Scientist: A surface rich in carboxylates is comfortable in water, so a binder has to replace whatever solvation it strips away. That is the problem posed by this DUF2187 domain-containing protein from Vagococcus. We begin with a nanobody, and both chains are numbered sequentially, with no antibody scheme.

Target: MEADKIEVGQTYTCESPLLKKSFKGTVEKIYDLSVLVDVHEFEDTDAKKVDDLNGRLVVPFYSVNPS

Starting nanobody: QVQLQESGGGLVQPGGSLRLSCAASGSVSRIFSAGWYRQAPGKQREQVATIGSFGSPSYADSVKGRFTISRDNAKNTVYLQMNSLKPEDTAVYYCNANVRLLSGRFEQSWGQGTQVTVSS

Co-folded model of the target and the binder:
Amino acid sequence: MEADKIEVGQTYTCESPLLKKSFKGTVEKIYDLSVLVDVHEFEDTDAKKVDDLNGRLVVPFYSVNPS
Amino acid sequence: QVQLQESGGGLVQPGGSLRLSCAASGSVSRIFSAGWYRQAPGKQREQVATIGSFGSPSYADSVKGRFTISRDNAKNTVYLQMNSLKPEDTAVYYCNANVRLLSGRFEQSWGQGTQVTVSS
Repeated sequence: MEADKIEVGQTYTCESPLLKKSFKGTVEKIYDLSVLVDVHEFEDTDAKKVDDLNGRLVVPFYSVNPS
Repeated sequence: QVQLQESGGGLVQPGGSLRLSCAASGSVSRIFSAGWYRQAPGKQREQVATIGSFGSPSYADSVKGRFTISRDNAKNTVYLQMNSLKPEDTAVYYCNANVRLLSGRFEQSWGQGTQVTVSS
């Protein structure tokens, strides 16, 4: 997703190499090439990893998709 | 198991306010994430507001600036403060939460709903 279209407080479908499946996260902060997301929804197969990450991870802009 | 109990619904005049509560009970370690949803007669259920594990809120466009979602982790409770209510806000409001159990597993649950009616 283009950096100028990502908004803090919006929920997007995201991907990460740390997780097996797509997940939904709310953007908390925007960095130069990535966003910090607060995970809202995730697939059960990722539950342990999501818990280990305390529900928060950095996602590059290209892995953020419109909901 | 987890139970979600909504409260705070009722009848209110246009322009009025209500505060909804959703309390999680049972084998709850904490609420991970939660949301408020609503369904009016003859319509599909729609997302109103969500809150993430660190408190990041998200709102439907129709309620931005009027509704505020919040959480109290010590009480395992999620709130929806509804201000400047309009007749189109009339619906049954449901809480949905993803809850971390004492076992360490996650369970998603729905409340039974609370009626909000905005009428002159």

Colleague: All structures and effects on binding here are computed, not measured. Each step is compared with the incumbent, the best design so far. The starting nanobody has no reliably predicted placement on the target.

Scientist: What do S56D in CDR2 and N98L in CDR3 do?

Colleague: The pair ranks lower than the start. It adds a charge to one loop and a hydrophobic group to another, but neither design docks convincingly, so contacts can't explain the drop.

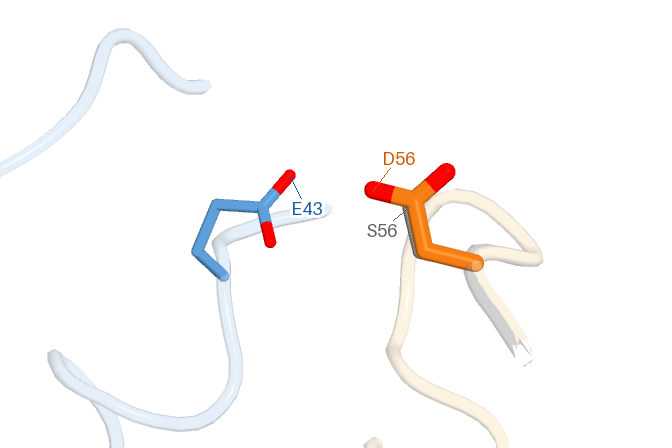
S56D near target Glu43, with the old binder overlaid on the new pose; old side chains are gray, new ones orange and target residues blue. The close-ups each come from a single predicted structure, whose polar contacts are dashed; only those that persist from model to model count as bonds in the text.

Scientist: And two aromatics in CDR2, G52Y and S53Y?

Colleague: They are predicted to diminish binding. Two small residues become bulky, but the placement stays uncertain and I can't point to a clash.

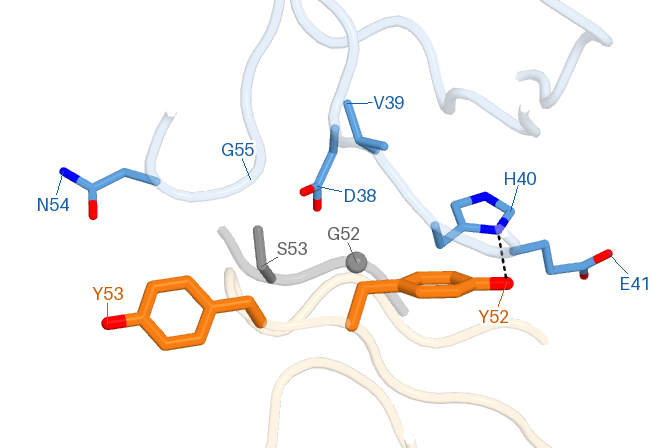
G52Y and S53Y with target Asp38 to Glu41, Asn54 and Gly55.

Scientist: How about F32E in CDR1, with S58A in CDR2?

Colleague: That ranks lower. A ring becomes a carboxylate and a hydroxyl disappears, again without a dependable pose to interpret. The start remains the incumbent.

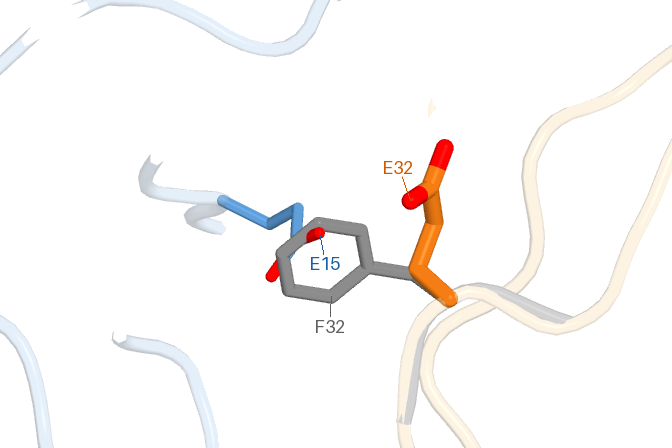
F32E near target Glu15, with the old binder overlaid on the new pose.

Scientist: What about I51L in CDR2 and F106Y in CDR3?

Colleague: Together they are predicted to boost binding, and both carry forward. A credible pose appears, with the binder's Tyr106 lying against Ala47, Lys48 and Asp51 on a target helix and hydrogen-bonding to that aspartate. Tyrosine suits such a spot, offering a ring for the nonpolar atoms and a hydroxyl for the acid. The binder's Leu51 only grazes target His40. Tyrosine is the likelier contributor, though it isn't isolated.

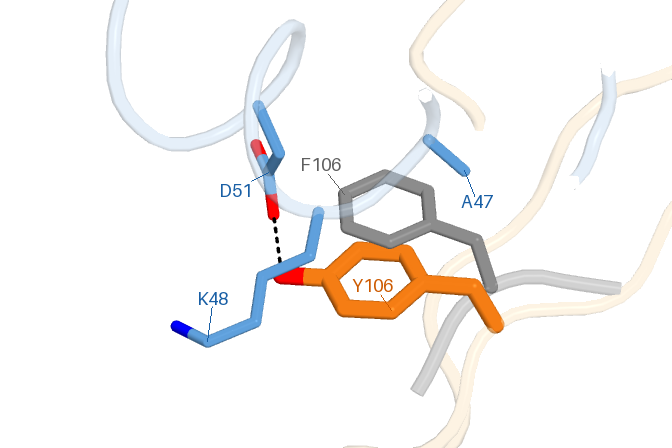
F106Y with target Ala47, Lys48 and Asp51, the old binder overlaid on the new pose.

Scientist: From there, F32I and S58D?

Colleague: This ranks higher and becomes the incumbent. The binder's Phe32 rested on target Phe42 and Ala47; Ile32 keeps Phe42 and meets Asp51 in place of Ala47. Asp58 preserves the serine's hydrogen bond to target Thr11 and also nestles against it, while the binder's Ser56 gains contact with target Thr26. A snugger fit may explain the gain, but I can't divide the credit.

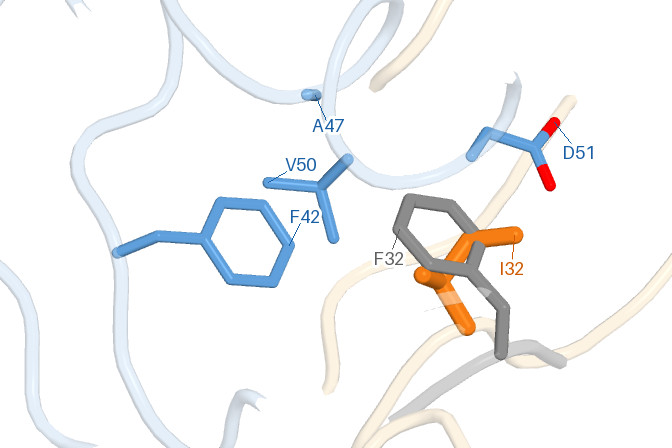
F32I with target Phe42, Ala47, Val50 and Asp51.

Scientist: Next, R30G in CDR1 and P57E in CDR2?

Colleague: They rank much lower. The binder's Arg30 formed a salt bridge with target Asp51, whereas glycine makes no lasting contact. Pro57 brushed target His40, and Glu57 only skims target Arg56. The whole pose changes, plausibly because the salt bridge helped fix it.

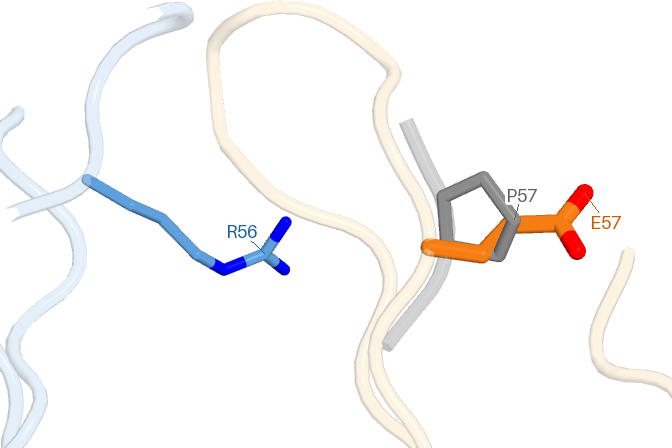
P57E near target Arg56, with the old binder overlaid on the new pose.

Scientist: And R30Q with L51T?

Colleague: That is predicted to diminish binding sharply, and the placement becomes unreliable. Glutamine can donate hydrogen bonds but lacks arginine's charge for target Asp51. The binder's Leu51 hardly reached the target, though a polar threonine there might unsettle CDR2.

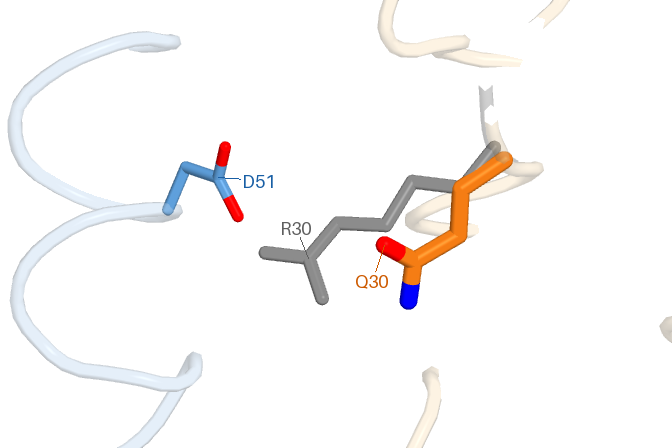
R30Q near target Asp51, with the variant overlaid on the earlier pose.

Scientist: What happens with T50L and F54Y, both in CDR2?

Colleague: The design ranks far lower. Leu50 touches target His40 and Glu41 but cannot make the threonine's hydrogen bond to His40. Tyr54 keeps the phenylalanine's contact with target Arg56 while losing its packing and backbone hydrogen bond with Asp38. The binder's Ser53 also loses hydrogen bonds to target Asp38 and Val39, suggesting that the loop's fit along this strand is disturbed.

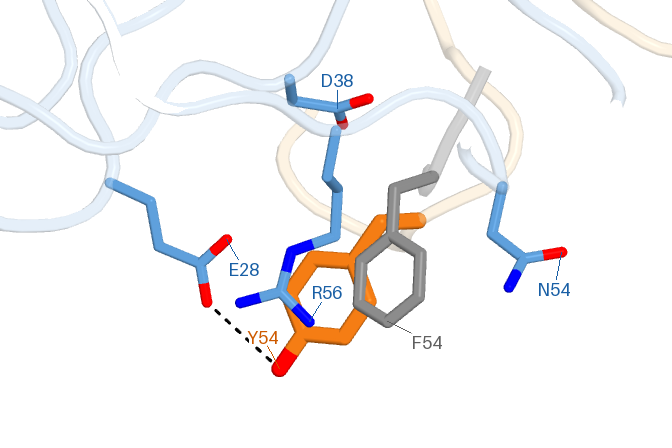
F54Y with target Glu28, Asp38, Asn54 and Arg56.

Scientist: How do S29T in CDR1 and L51I fare?

Colleague: They are predicted to boost binding greatly, giving a new incumbent with the original Ile51 restored. Local contacts don't explain it: neither serine nor threonine at 29 holds the target, and residue 51 still just grazes His40. Elsewhere, the binder's Ser33, Phe54 and Arg100 gain packing against target His40, Asn54 and Asp51, respectively, while its Ser53 lets go of target Val39 and Gly55. Both new side chains are beta-branched and may reshape their loops, but that is an inference.

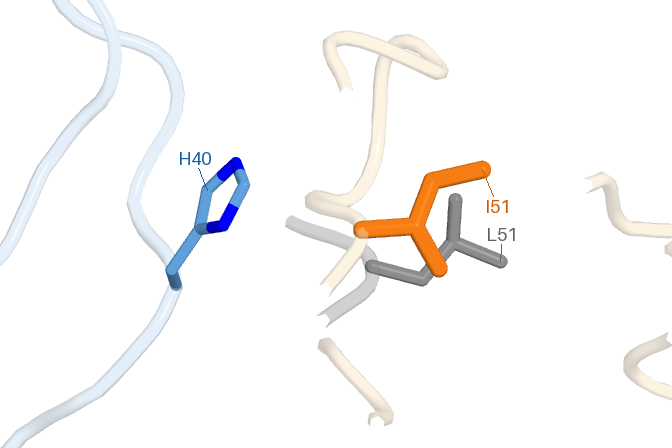
L51I beside target His40.

Scientist: Then G52S and Y106P?

Colleague: Much lower in rank, with no trustworthy pose. The binder's Gly52 hydrogen-bonded through its backbone to target His40, where even a small side chain may crowd the fit. Proline at 106 removes the ring and hydroxyl that met the target helix. Either could be responsible.

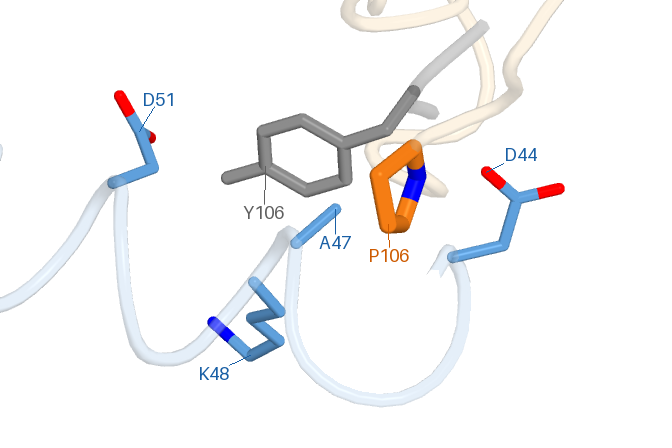
Y106P with target Asp44, Ala47, Lys48 and Asp51.

Scientist: What about T50D with Y106F?

Colleague: A large loss of binding is predicted. Phe106 still covers target Ala47, Lys48 and Asp51 but gives up the hydrogen bond, and the binder's Ile32 loses contact with that aspartate. Asp50 keeps the threonine's interactions with target His40 while bringing negative charge close to Glu41. Repulsion and the missing hydroxyl could both cost something.

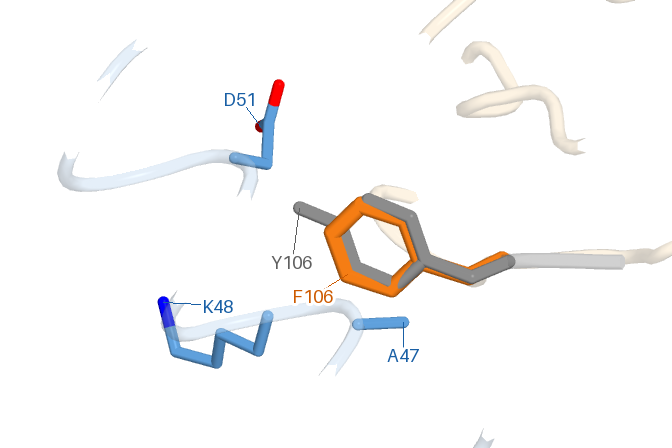
Y106F with target Ala47, Lys48 and Asp51.

Scientist: And T50L paired with N98I?

Colleague: This ranks far below the incumbent. Ile98 touches target Phe42 as the asparagine did, while Leu50 again trades the His40 hydrogen bond for contact with Glu41. The binder's Ser33 and Asp58 gain some packing, but its Ser33 and Gly52 lose hydrogen bonds to target His40, and its Ser53 loses one to Asp38. Both Leu50 variants shed polar contacts along this strand, so I suspect the leucine, although it never appears alone.

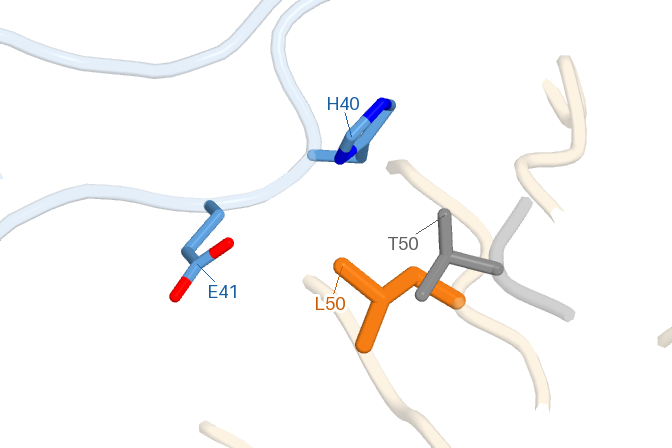
T50L with target His40 and Glu41.

Scientist: What do D58H and Y106E do?

Colleague: They are predicted to diminish binding severely, leaving the docking uncertain. Histidine replaces the aspartate that bonded to target Thr11. Glutamate replaces the tyrosine with a negative charge that would sit near target Asp51, probably a poor exchange.

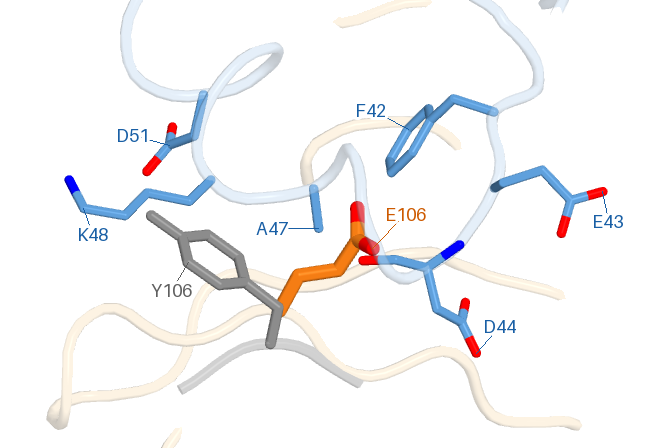
Y106E with target Phe42 to Asp44, Ala47, Lys48 and Asp51, the variant overlaid on the earlier pose.

Scientist: How about R30L with R100N in CDR3?

Colleague: The variant ranks much lower and has no settled placement. In the incumbent both arginines form salt bridges with target Asp51, and Arg30 also lies against target Asn54 and hydrogen-bonds to its backbone. Neutral replacements presumably leave the acid poorly compensated.

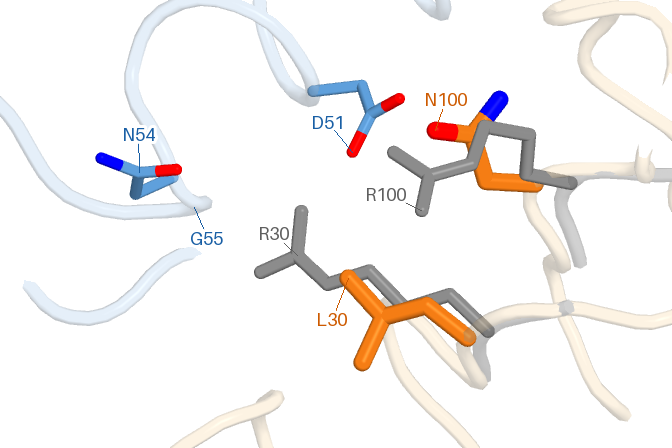
R30L and R100N with target Asp51, Asn54 and Gly55, the variant overlaid on the earlier pose.

Scientist: And F54T with S56G?

Colleague: These mutations are predicted to diminish binding substantially. Thr54 adds hydrogen bonds to target Glu28 and Asp38 but loses the ring's contact with target Asn54. Gly56 keeps the backbone bonds to target Asp38 and His40, yet lacks the serine's side-chain bonds to Glu28 and Asp38 and its packing against Thr26 and Asp38. The binder's Gly52 also loses its bond to His40, and Arg100 its packing against Asp51. The threonine's new bonds apparently can't make up for all that.

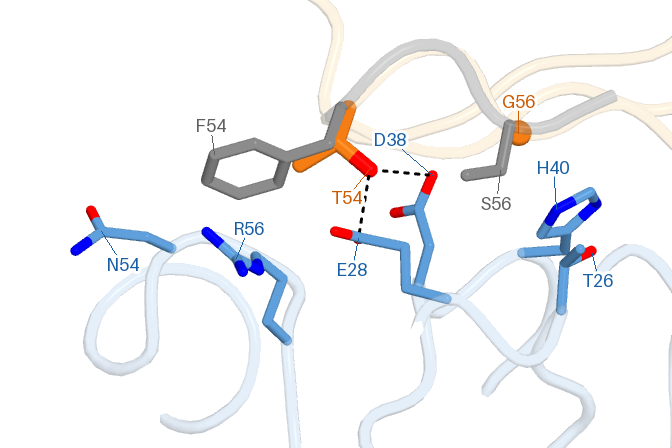
F54T and S56G with target Thr26, Glu28, Asp38, His40, Asn54 and Arg56.

Scientist: What of G52P and G55L in CDR2?

Colleague: They rank far lower, and the pose can no longer be trusted. The binder's Gly52 and Gly55 made backbone hydrogen bonds to target His40 and Asp38, respectively. Proline has no amide hydrogen and restricts the backbone, while leucine adds bulk, so the loop may be unable to adopt its earlier shape.

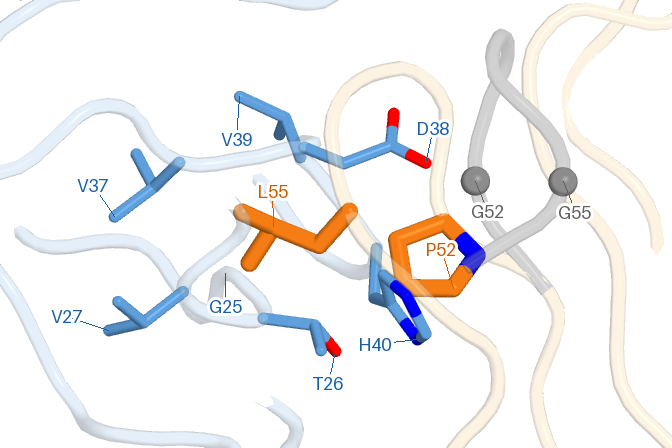
G52P and G55L with target Gly25 to Val27 and Val37 to His40, the variant overlaid on the earlier pose.

Scientist: And R30I with R100F?

Colleague: That pair is predicted to diminish binding greatly, with no dependable docking. These hydrophobic side chains can't replace the arginines' salt bridges to target Asp51. Every variant lacking Arg30 fares badly, which suggests its charge matters, though each carries a second mutation.

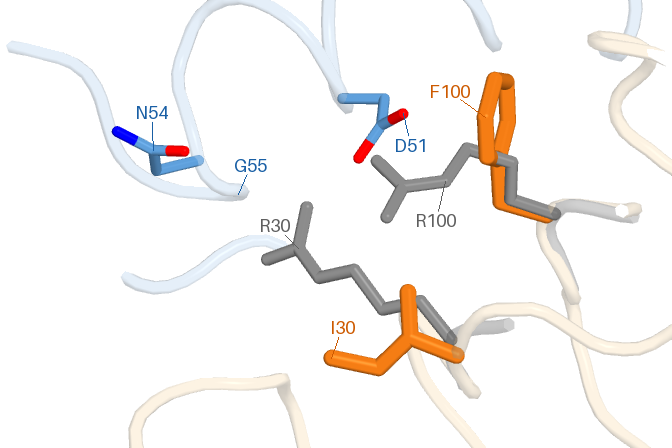
R30I and R100F with target Asp51, Asn54 and Gly55, the variant overlaid on the earlier pose.

Scientist: How does S33D in CDR1 do with T50V?

Colleague: It ranks much lower, and its placement is unresolved. The binder's Ser33 hydrogen-bonded to the backbone of target His40, and Thr50 also bonded to that residue. Valine keeps threonine's shape without its hydroxyl, while aspartate brings charge toward an acidic stretch. Both changes plausibly undermine the hold around His40.

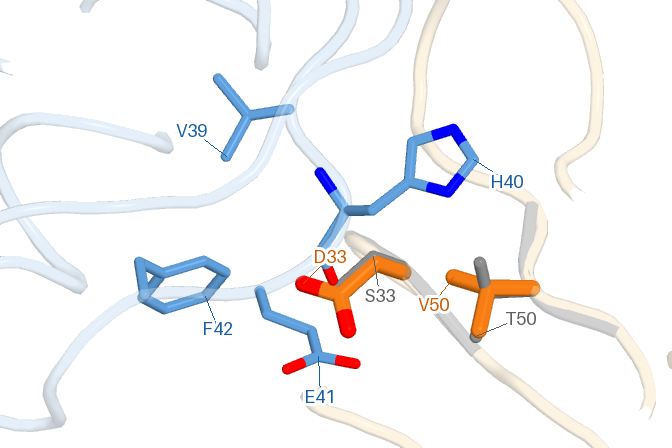
S33D and T50V with target Val39 to Phe42, the variant overlaid on the earlier pose.

Scientist: Which design comes out best overall?

Colleague: The incumbent from the S29T and L51I step. It differs from the start by S29T, F32I, S58D and F106Y, ranks far higher and has a confidently predicted interface.

Final nanobody: QVQLQESGGGLVQPGGSLRLSCAASGSVTRIISAGWYRQAPGKQREQVATIGSFGSPDYADSVKGRFTISRDNAKNTVYLQMNSLKPEDTAVYYCNANVRLLSGRYEQSWGQGTQVTVSS

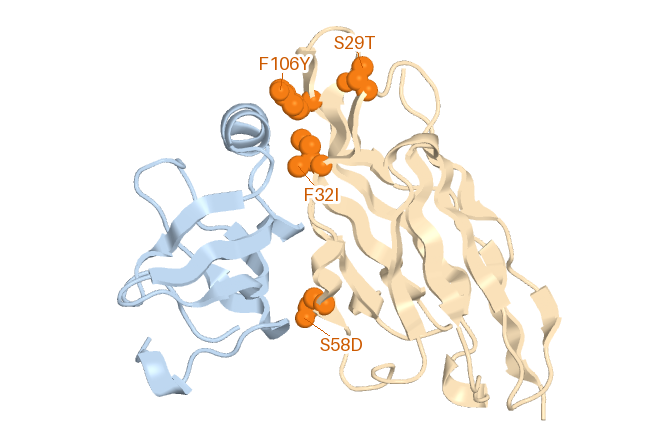
The final complex, with the target pale blue, the binder pale orange and side chains that differ from the start as orange spheres.

Scientist: So what does this target want from a binder?

Colleague: The mutations come in pairs, so individual preferences remain inferences. At the target's helix, the predictions favor surrounding Asp51 with the binder's Arg30, Arg100 and Tyr106, supplying positive charge, a hydroxyl and a ring. The binder's Ile32 and Asn98 cover target Phe42 nearby.

Along the target's strands, they favor small hydroxyl-bearing residues: Ser33 and Thr50 for His40, and Ser56 for Glu28 and Asp38. The binder's Gly52, Ser53 and Gly55 provide close backbone bonding, Phe54 lies against target Asp38, Asn54 and Arg56, Asp58 meets target Thr11, and framework Tyr37 bonds to target Glu41. Beta-branched Thr29 and Ile51 may support the loops indirectly.

The predictions argue against neutralizing the arginines, adding acids beside target Glu41 or Asp51, enlarging the CDR2 glycines, or giving up those hydroxyls for hydrophobic bulk.